Engineer: What is the target, and where does the binder sit on it?

Analyst: It is a bacterial protein containing a DUF4313 domain. The site is mostly beta strands, with a few loop residues, and mixes aromatic, aliphatic and polar side chains. All structures and binding outcomes here are predictions from modeled complexes, not measurements.

Engineer: The target sequence is: MKTFSIPFYKDMEFAFTTDTYAINGNTCIGIWCKEGDYIEPFANLTVNLDLPLIKNTAFIDVNNLDKRLISYLEKNGFIKCLKVTRRSGYVTYPLYRLELNKIKEYKF

The starting binder, a nanobody, is: QVQLQESGGGLVQAGGSLRLSCAASGSISGNHAMTWYRQAPGKQREWVATMLGRDQPVYASSVEGRFTLSRDNAKNTVYLQMNSLKPEDTAVYYCNLYLNGRHYWGQGTQVTVSS

Predicted structure:
Amino acid sequence: MKTFSIPFYKDMEFAFTTDTYAINGNTCIGIWCKEGDYIEPFANLTVNLDLPLIKNTAFIDVNNLDKRLISYLEKNGFIKCLKVTRRSGYVTYPLYRLELNKIKEYKF
Amino acid sequence: QVQLQESGGGLVQAGGSLRLSCAASGSISGNHAMTWYRQAPGKQREWVATMLGRDQPVYASSVEGRFTLSRDNAKNTVYLQMNSLKPEDTAVYYCNLYLNGRHYWGQGTQVTVSS
């Protein structure tokens, strides 16, 4: 069991899930939280666009994420901005490198 | 639309075992988890165990060591093996699927543990 805490989300432990999207095999990262005895979905880190990607990259779901969370994950070495974007609908999604070995260490 | 079907409930003596199943009717990929909850008469619904993704089982402290989750990915089915059952495990057991931001619920299956 290895979890992390986020200063602005008090009394919560966090971990990741890793899977793939069936449509194109792109990497899917979920964020989960535990408060006391409860585990709940916290966020979808990744979003699946119709562009196939290499395994250690993903577009980040900026439309549905707290920007402070994205910054925290980058500062702590989970993700790194690649300064590449792609528009899908009315949203422009940034591409990030995923530090998959580190991400996969964090499980409940 | 994903539909869930619970099965495996029934009447069992204390100390006995039951195996519950939760089968999903569609393909499951992406950010997902399958969760068992239970609700006894006059009580609030209680979290029992969650299969995070494909292979991360997590248990409530009240059932850890007695209950075991497993998953058959080919059948999109999660199993709850319940051993050393106690009368306080008596409840309707509900399966929930979280899939990419949405929750889907089964209808529940009754488990009754007699002393």
């Amino acid at each position: 069991m290895k979890t992390f805490s986020i200063p602005f989300y008090k009394d919560m432990e966090f971990a990741f899930t890793t899977d793939t999207y069936a449509i194109n095999g792109n990497t899917c990262i979920g964020i989960w939280c535990k408060e006391g005895d409860y585990i709940e979905p916290f966020a979808n880190l990744t979003v699946n666009l119709d562009l196939p990607l290499i395994k250690n990259t993903a577009f980040i779901d900026v439309n549905n994420l707290d920007k402070r969370l994205i910054s925290y994950l980058e500062k702590n070495g989970f993700i790194k901005c690649l300064k590449v974007t792609r528009r899908s609908g009315y949203v422009t999604y940034p591409l990030y490198r995923l530090e998959l070995n580190k991400i996969k260490e964090y499980k409940f | 639309q994903v539909q869930l079907q619970e099965s495996g409930g029934g009447l069992v003596q204390a100390g006995g075992s039951l195996r519950l199943s939760c089968a999903a009717s569609g393909s499951i990929s992406g950010n997902h988890a399958m969760t068992w909850y239970r609700q006894a008469p006059g009580k609030q619904r209680e979290w029992v165990a969650t299969m995070l993704g494909r292979d991360q089982p997590v248990y409530a402290s009240s059932v850890e060591g007695r209950f075991t989750l497993s998953r058959d990915n080919a059948k999109n089915t999660v199993y709850l093996q319940m051993n050393s059952l106690k009368p306080e495990d008596t409840a309707v057991y509900y399966c929930n699927l979280y899939l990419n931001g949405r929750h889907y619920w089964g209808q529940g299956t009754q488990v009754t543990v007699s002393s």

Numbering is sequential along each chain, with no antibody scheme. How do they meet?

Analyst: The binder's CDR1 lies by target Thr20 and Ala22, CDR2 reaches Asp19, Ile39 and the tail, and CDR3 meets Pro41 and Asn44. All these loops touch target Trp32, while binder framework residue Trp47 rests near target Ile39. This design is our initial template, the best so far against which each round is judged.

Engineer: Binder Ala33 rests on target Trp32, and binder Asn100 grazes target Asn44. Is binding worse or better with Ala33 to Val and Asn100 to Ile?

Analyst: Far worse, by prediction, with no reliable placement on the target. Valine may crowd Trp32, but the mutations come together, so neither can be singled out.

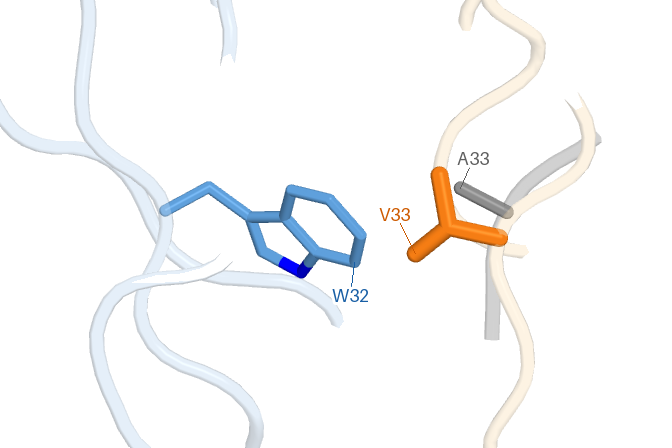
Ala33 to Val by target Trp32, overlaid on the template's pose, with the old side chain gray, the new one orange and target residues blue. Dashes in these pictures mark polar contacts in a single prediction; a bond that most other predictions lack is treated as absent in the text.

Engineer: Binder Leu52 touches target Trp32, Ile39 and Phe108. Binder Tyr98 lies against target Trp32 and Pro41 and hydrogen-bonds to Asn44. Do Leu52 to Gly and Tyr98 to His make a stronger or weaker binder?

Analyst: Much weaker, the prediction says, and the pose is uncertain. Glycine removes a hydrophobic side chain and histidine offers a smaller, more polar ring, so both could leave Trp32 less covered.

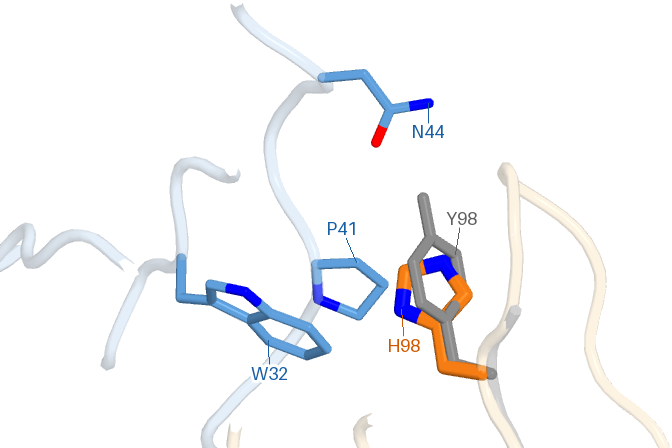
Tyr98 to His, overlaid on the template's pose, with target Trp32, Pro41 and Asn44.

Engineer: Binder Ser29 touches target Ala22 and hydrogen-bonds to its backbone. I need to at least match the template. Does Ser29 to Tyr, with Leu52 to His in the hydrophobic patch, clear that bar?

Analyst: No, it is predicted to fall far short, without a dependable pose. Tyrosine may be too long for serine's bond, and histidine may be too polar for the patch.

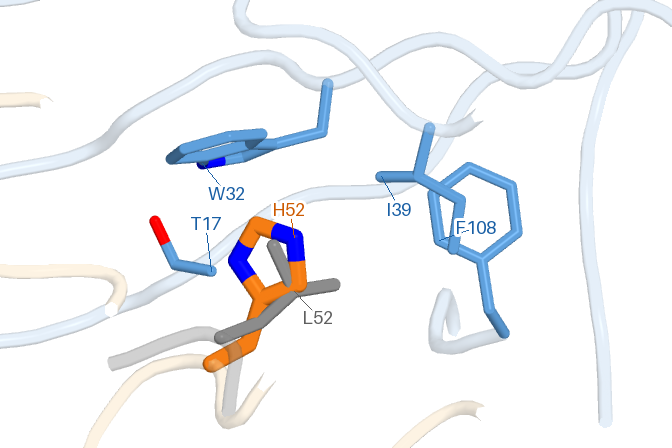
Leu52 to His, overlaid on the template's pose, with target Trp32, Ile39 and Phe108.

Engineer: Binder Val58 contacts target Ile39. Is Val58 to Leu, plus Tyr98 to Met beside target Trp32 and Pro41, worth synthesizing for tighter binding?

Analyst: No, it is expected to bind far worse, and its placement is unresolved. Methionine lacks tyrosine's flat ring and hydroxyl, a plausible cost, though this pair cannot tell us what leucine does.

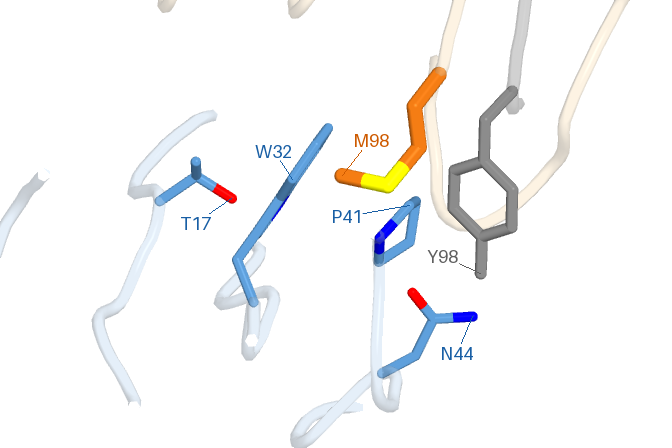
Tyr98 to Met, with target Trp32, Pro41 and Asn44.

Engineer: Would Tyr98 to Arg alone, replacing the ring against target Trp32 and Pro41, hurt binding?

Analyst: Yes, it is predicted to hurt badly, leaving no trustworthy pose. This isolates position 98, and suggests that a flexible, charged chain is a poor substitute for a ring on this nonpolar surface.

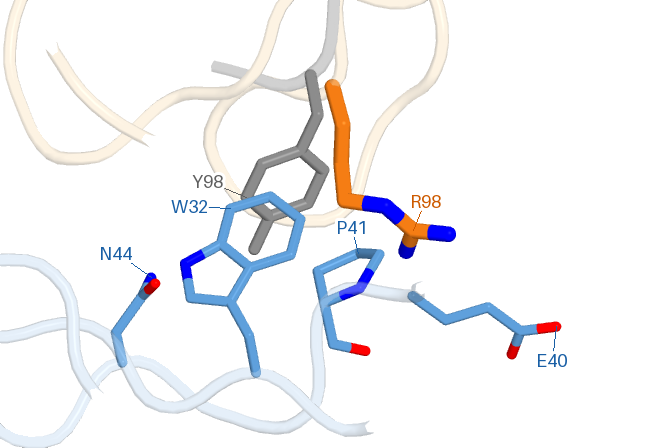
Tyr98 to Arg, overlaid on the template's pose, with target Trp32, Glu40, Pro41 and Asn44.

Engineer: Binder Arg54 forms a salt bridge with target Asp19. Would Arg54 to Gly, with Leu52 to Phe against target Trp32, Ile39 and Phe108, beat the template?

Analyst: Probably not; it falls far short in the prediction and has no clear position. Glycine cannot pair with Asp19, and phenylalanine may be too bulky for leucine's space. Either could account for it.

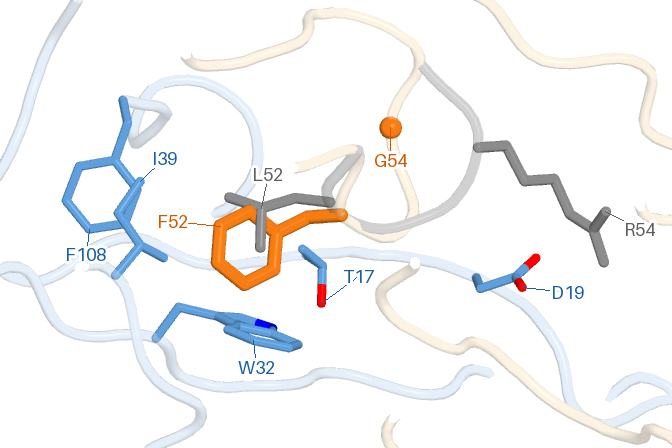
Leu52 to Phe and Arg54 to Gly, overlaid on the template's pose, with target Asp19, Trp32, Ile39 and Phe108.

Engineer: Binder Asn31 hydrogen-bonds to target Thr17, Trp32 and Asn44 and nestles against target Gly30 and Trp32. Is binding worse or better with Asn31 to Gly?

Analyst: Predicted binding is far worse. Glycine only brushes target Cys28 and Asn44, and a new backbone hydrogen bond between binder Ser61 and target Asp37 does not compensate. Removing the side chain probably leaves a gap in the middle of the site.

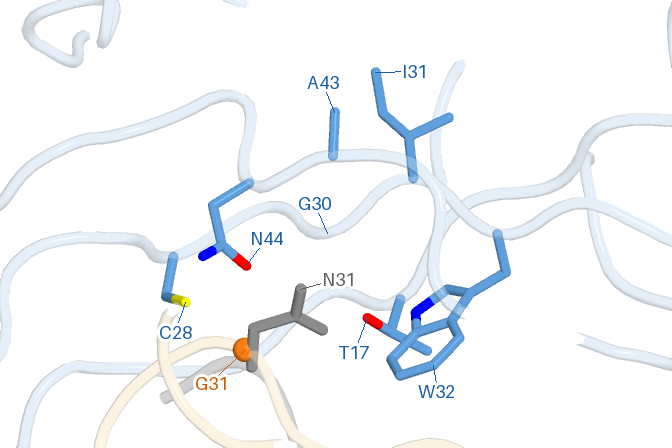
Asn31 to Gly, with target Thr17, Cys28, Gly30, Trp32 and Asn44.

Engineer: Back to the binder's contacts with target Ala22 and the Ile39 patch: stronger or weaker with Ser29 to Thr and Leu52 to Met?

Analyst: Much weaker in the model, with no credible pose. Both mutations are conservative, so shape may matter closely at one position or both, but the contacts do not explain so large a drop.

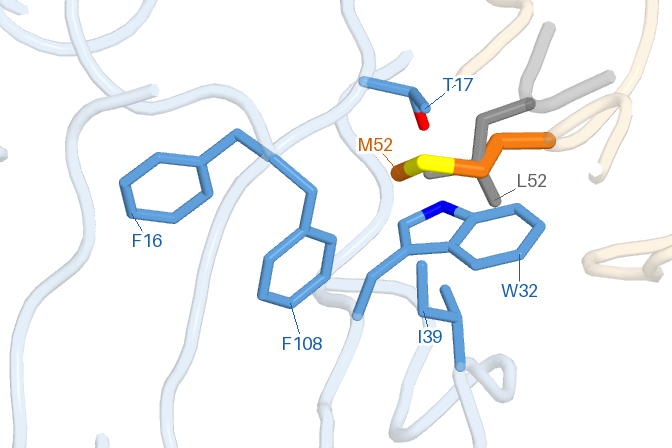
Leu52 to Met, with target Trp32, Ile39 and Phe108.

Engineer: Binder Gln56 hydrogen-bonds to the backbone of target Phe16 and leans on Lys107. Binder Gly101 skims target Asn44. Do Gln56 to Tyr and Gly101 to Leu at least equal the template?

Analyst: No, predicted binding falls short. The binder shifts, and neither new residue keeps steady contact with the target. The added bulk seems to gain nothing in return for glutamine's contacts.

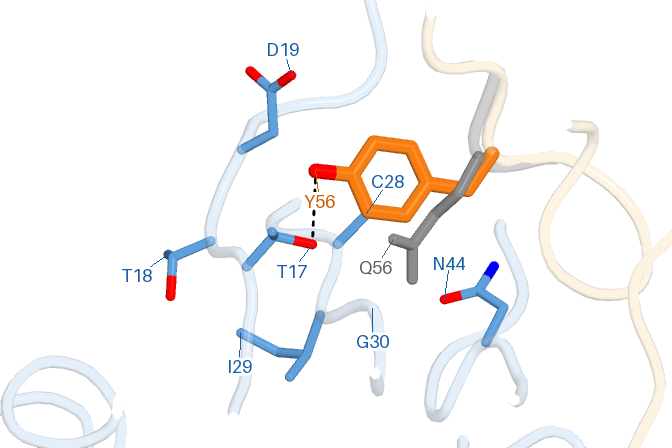
Gln56 to Tyr, with the old binder overlaid on the new pose, near target Thr17, Asp19, Cys28 and Asn44.

Engineer: Is Ala33 to Gln, on its own against target Trp32, worth making?

Analyst: No, it probably binds far worse, and the model cannot place it reliably. With valine also faring poorly in its pair, I infer there is little room beyond alanine's methyl group.

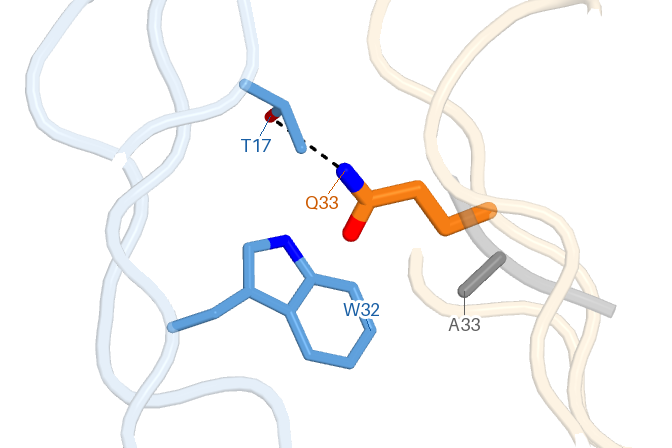
Ala33 to Gln, with target Thr17 and Trp32.

Engineer: Would Tyr98 to Arg together with Gly101 to Tyr hurt? Both original binder residues reach target Asn44, and Tyr98 also covers Trp32 and Pro41.

Analyst: Yes, it is predicted to hurt, though less than Arg98 alone. The binder takes a different pose. Arg98 forms a salt bridge with target Glu40, hydrogen-bonds to the backbone of Pro41 and Phe42, and lies against Phe42. Binder Tyr101 contacts target Tyr9, Phe42 and Asp66, hydrogen-bonding to Tyr9 and the Asp66 backbone. These contacts apparently cannot make up for leaving the original arrangement.

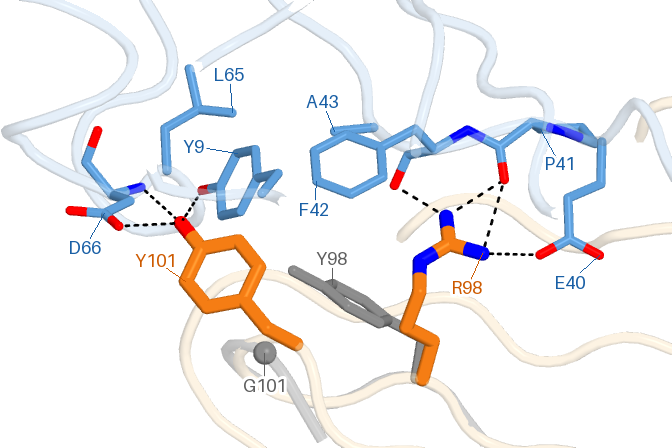
Tyr98 to Arg and Gly101 to Tyr, with the old binder overlaid on the new pose, near target Tyr9, Glu40, Phe42 and Asp66.

Engineer: Would Ser29 to Met, by target Ala22, and Leu52 to Ala, by target Trp32, Ile39 and Phe108, outdo the template?

Analyst: Probably not; the prediction is far poorer and the pose doubtful. Methionine loses serine's hydroxyl, while alanine is likely too short to span the patch.

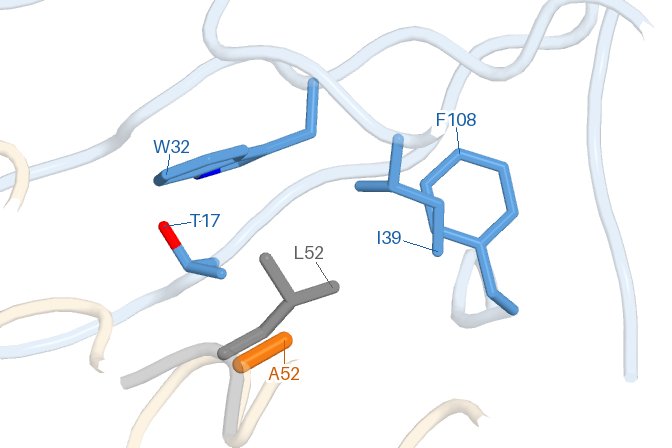
Leu52 to Ala, overlaid on the template's pose, with target Trp32, Ile39 and Phe108.

Engineer: Binder Gly30 makes a backbone-to-backbone hydrogen bond with target Thr20. Worse or better with Gly30 to Phe, plus Arg54 to Tyr at the Asp19 salt bridge?

Analyst: Far worse, as modeled, with no settled placement. A ring could obstruct the close backbone approach, and tyrosine has no positive charge for Asp19.

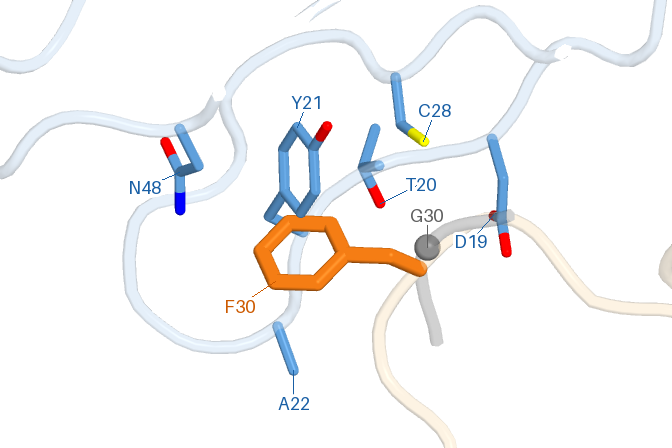
Gly30 to Phe, overlaid on the template's pose, with target Asp19, Thr20, Tyr21 and Ala22.

Engineer: And binder Gly30 to Val alone, at that contact with target Thr20: stronger or weaker?

Analyst: Much weaker by prediction, again lacking a reliable pose. Glycine may be needed for the tight fit, or for backbone angles that larger residues adopt poorly.

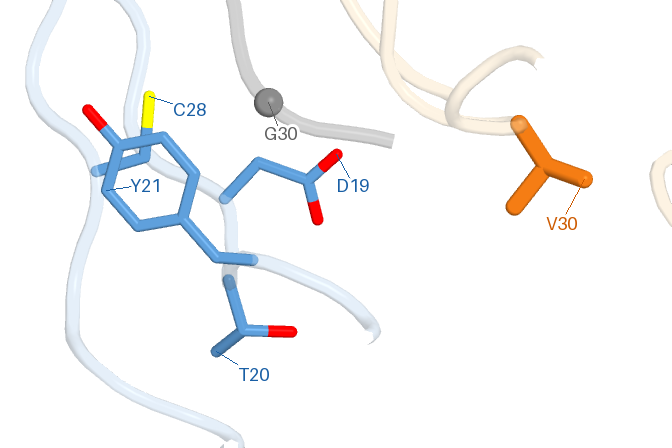
Gly30 to Val, overlaid on the template's pose, with target Asp19, Thr20, Tyr21 and Cys28.

Engineer: Does Arg54 to Lys, opposite target Asp19, with Tyr98 to Asn, opposite target Trp32 and Pro41, meet the template's standard?

Analyst: No, it is computed to fall well below, and its position is uncertain. Lysine keeps the charge, though not arginine's geometry. Losing the ring at 98 could be enough, so lysine's own effect is unknown.

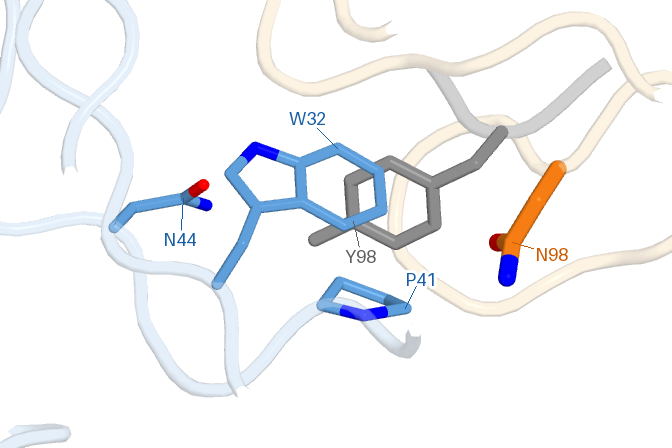
Tyr98 to Asn, with target Trp32, Pro41 and Asn44.

Engineer: Binder Gln56 touches target Phe16 and Lys107, and binder Val58 touches target Ile39. Are Gln56 to Asn and Val58 to Leu worth synthesizing?

Analyst: Yes, likely so: predicted binding improves, and this becomes the template. Asn56 hydrogen-bonds to the backbone of target Phe108, and Leu58 reaches both Ile39 and Phe108. Binder Asp55 gains a salt bridge with target Lys107, and binder Leu52 now touches target Thr17. The pair seems to engage the target's tail better, though the credit cannot be divided. It also suggests that Met98 was the trouble when Leu58 appeared earlier.

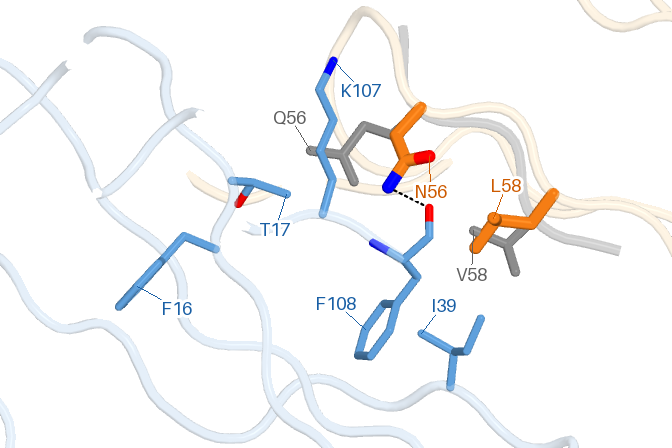
Gln56 to Asn and Val58 to Leu, with target Phe16, Ile39, Lys107 and Phe108.

Engineer: On this template, would Ala33 to Phe, against target Trp32, and Leu58 to Val, against target Ile39 and Phe108, hurt?

Analyst: Yes, severely by prediction, with no dependable pose. Valine may lose the reach to Phe108, but the starting design tolerates it, so crowding by Phe33 is the likelier cause.

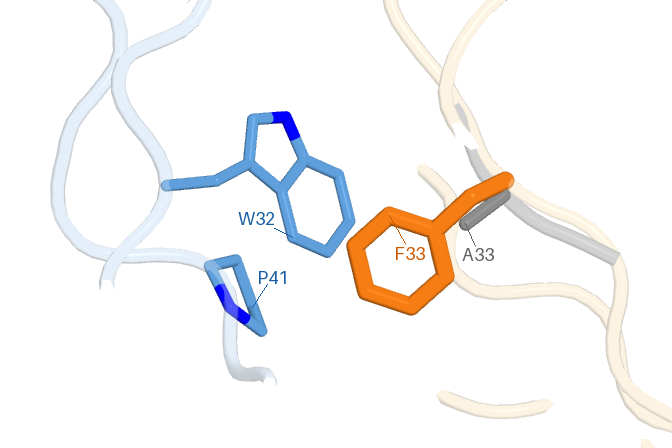
Ala33 to Phe, overlaid on the template's pose, with target Trp32 and Pro41.

Engineer: Binder Asn31 still hydrogen-bonds to target Thr17, Trp32 and Asn44. Would Asn31 to Phe beat the template?

Analyst: Most likely, yes; predicted binding is better, and the mutation is kept. The ring settles against target Gly30, Trp32, Pro41, Ala43 and Asn44, and binder Trp47 gains contact with target Ile39. Asparagine's hydrogen bonds go, as do those from binder Ser29 to target Ala22 and binder His32 to target Asp19, and Leu52 leaves Thr17. Taken with the glycine result, this suggests that filling the space matters more than hydrogen bonding here.

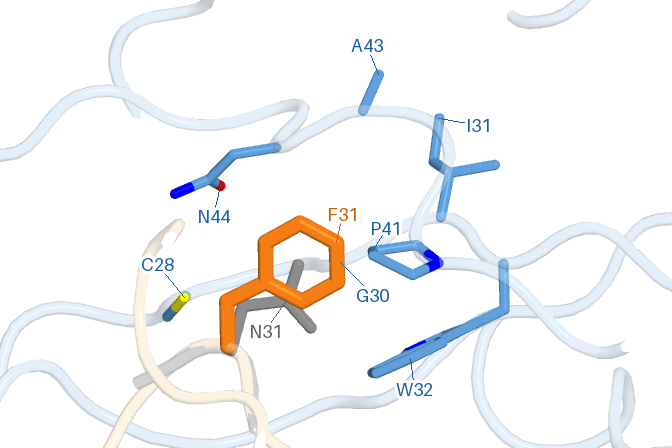
Asn31 to Phe, with target Gly30, Trp32, Pro41, Ala43 and Asn44.

Engineer: Which design is best overall?

Analyst: The one carrying Asn31 to Phe, Gln56 to Asn and Val58 to Leu. It is predicted to bind far better than the start, with a confidently modeled interface. Its sequence is: QVQLQESGGGLVQAGGSLRLSCAASGSISGFHAMTWYRQAPGKQREWVATMLGRDNPLYASSVEGRFTLSRDNAKNTVYLQMNSLKPEDTAVYYCNLYLNGRHYWGQGTQVTVSS

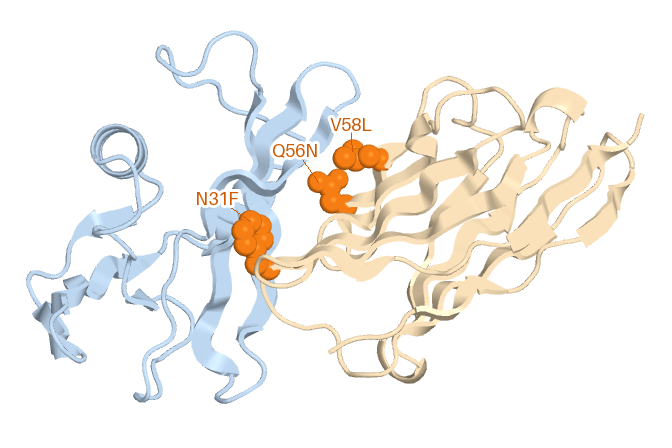
The final complex, with the target pale blue, the binder pale orange and the side chains that differ from the start as orange spheres.

Engineer: So what does this target want from a binder?

Analyst: The predictions favor close, mostly hydrophobic cover of target Trp32, Ile39, Pro41 and Phe108. On the binder, that means aromatic rings at 31 and 98, a small alanine at 33, and leucines at 52 and 58, supported by Trp47.

Around that core, they favor binder Gly30 and Ser29 hydrogen-bonding to the backbone of target Thr20, binder Arg54 pairing with target Asp19, and binder Asp55 and Asn56 meeting target Lys107. The case for Ser29, Leu52, Arg54, Asn56 and Leu58 is less direct, since those positions change only in pairs, and Asp55 and Trp47 are never varied.

The predictions argue against enlarging binder positions 30 or 33, emptying 31, replacing Tyr98, or chasing new contacts that pull the binder out of this pose.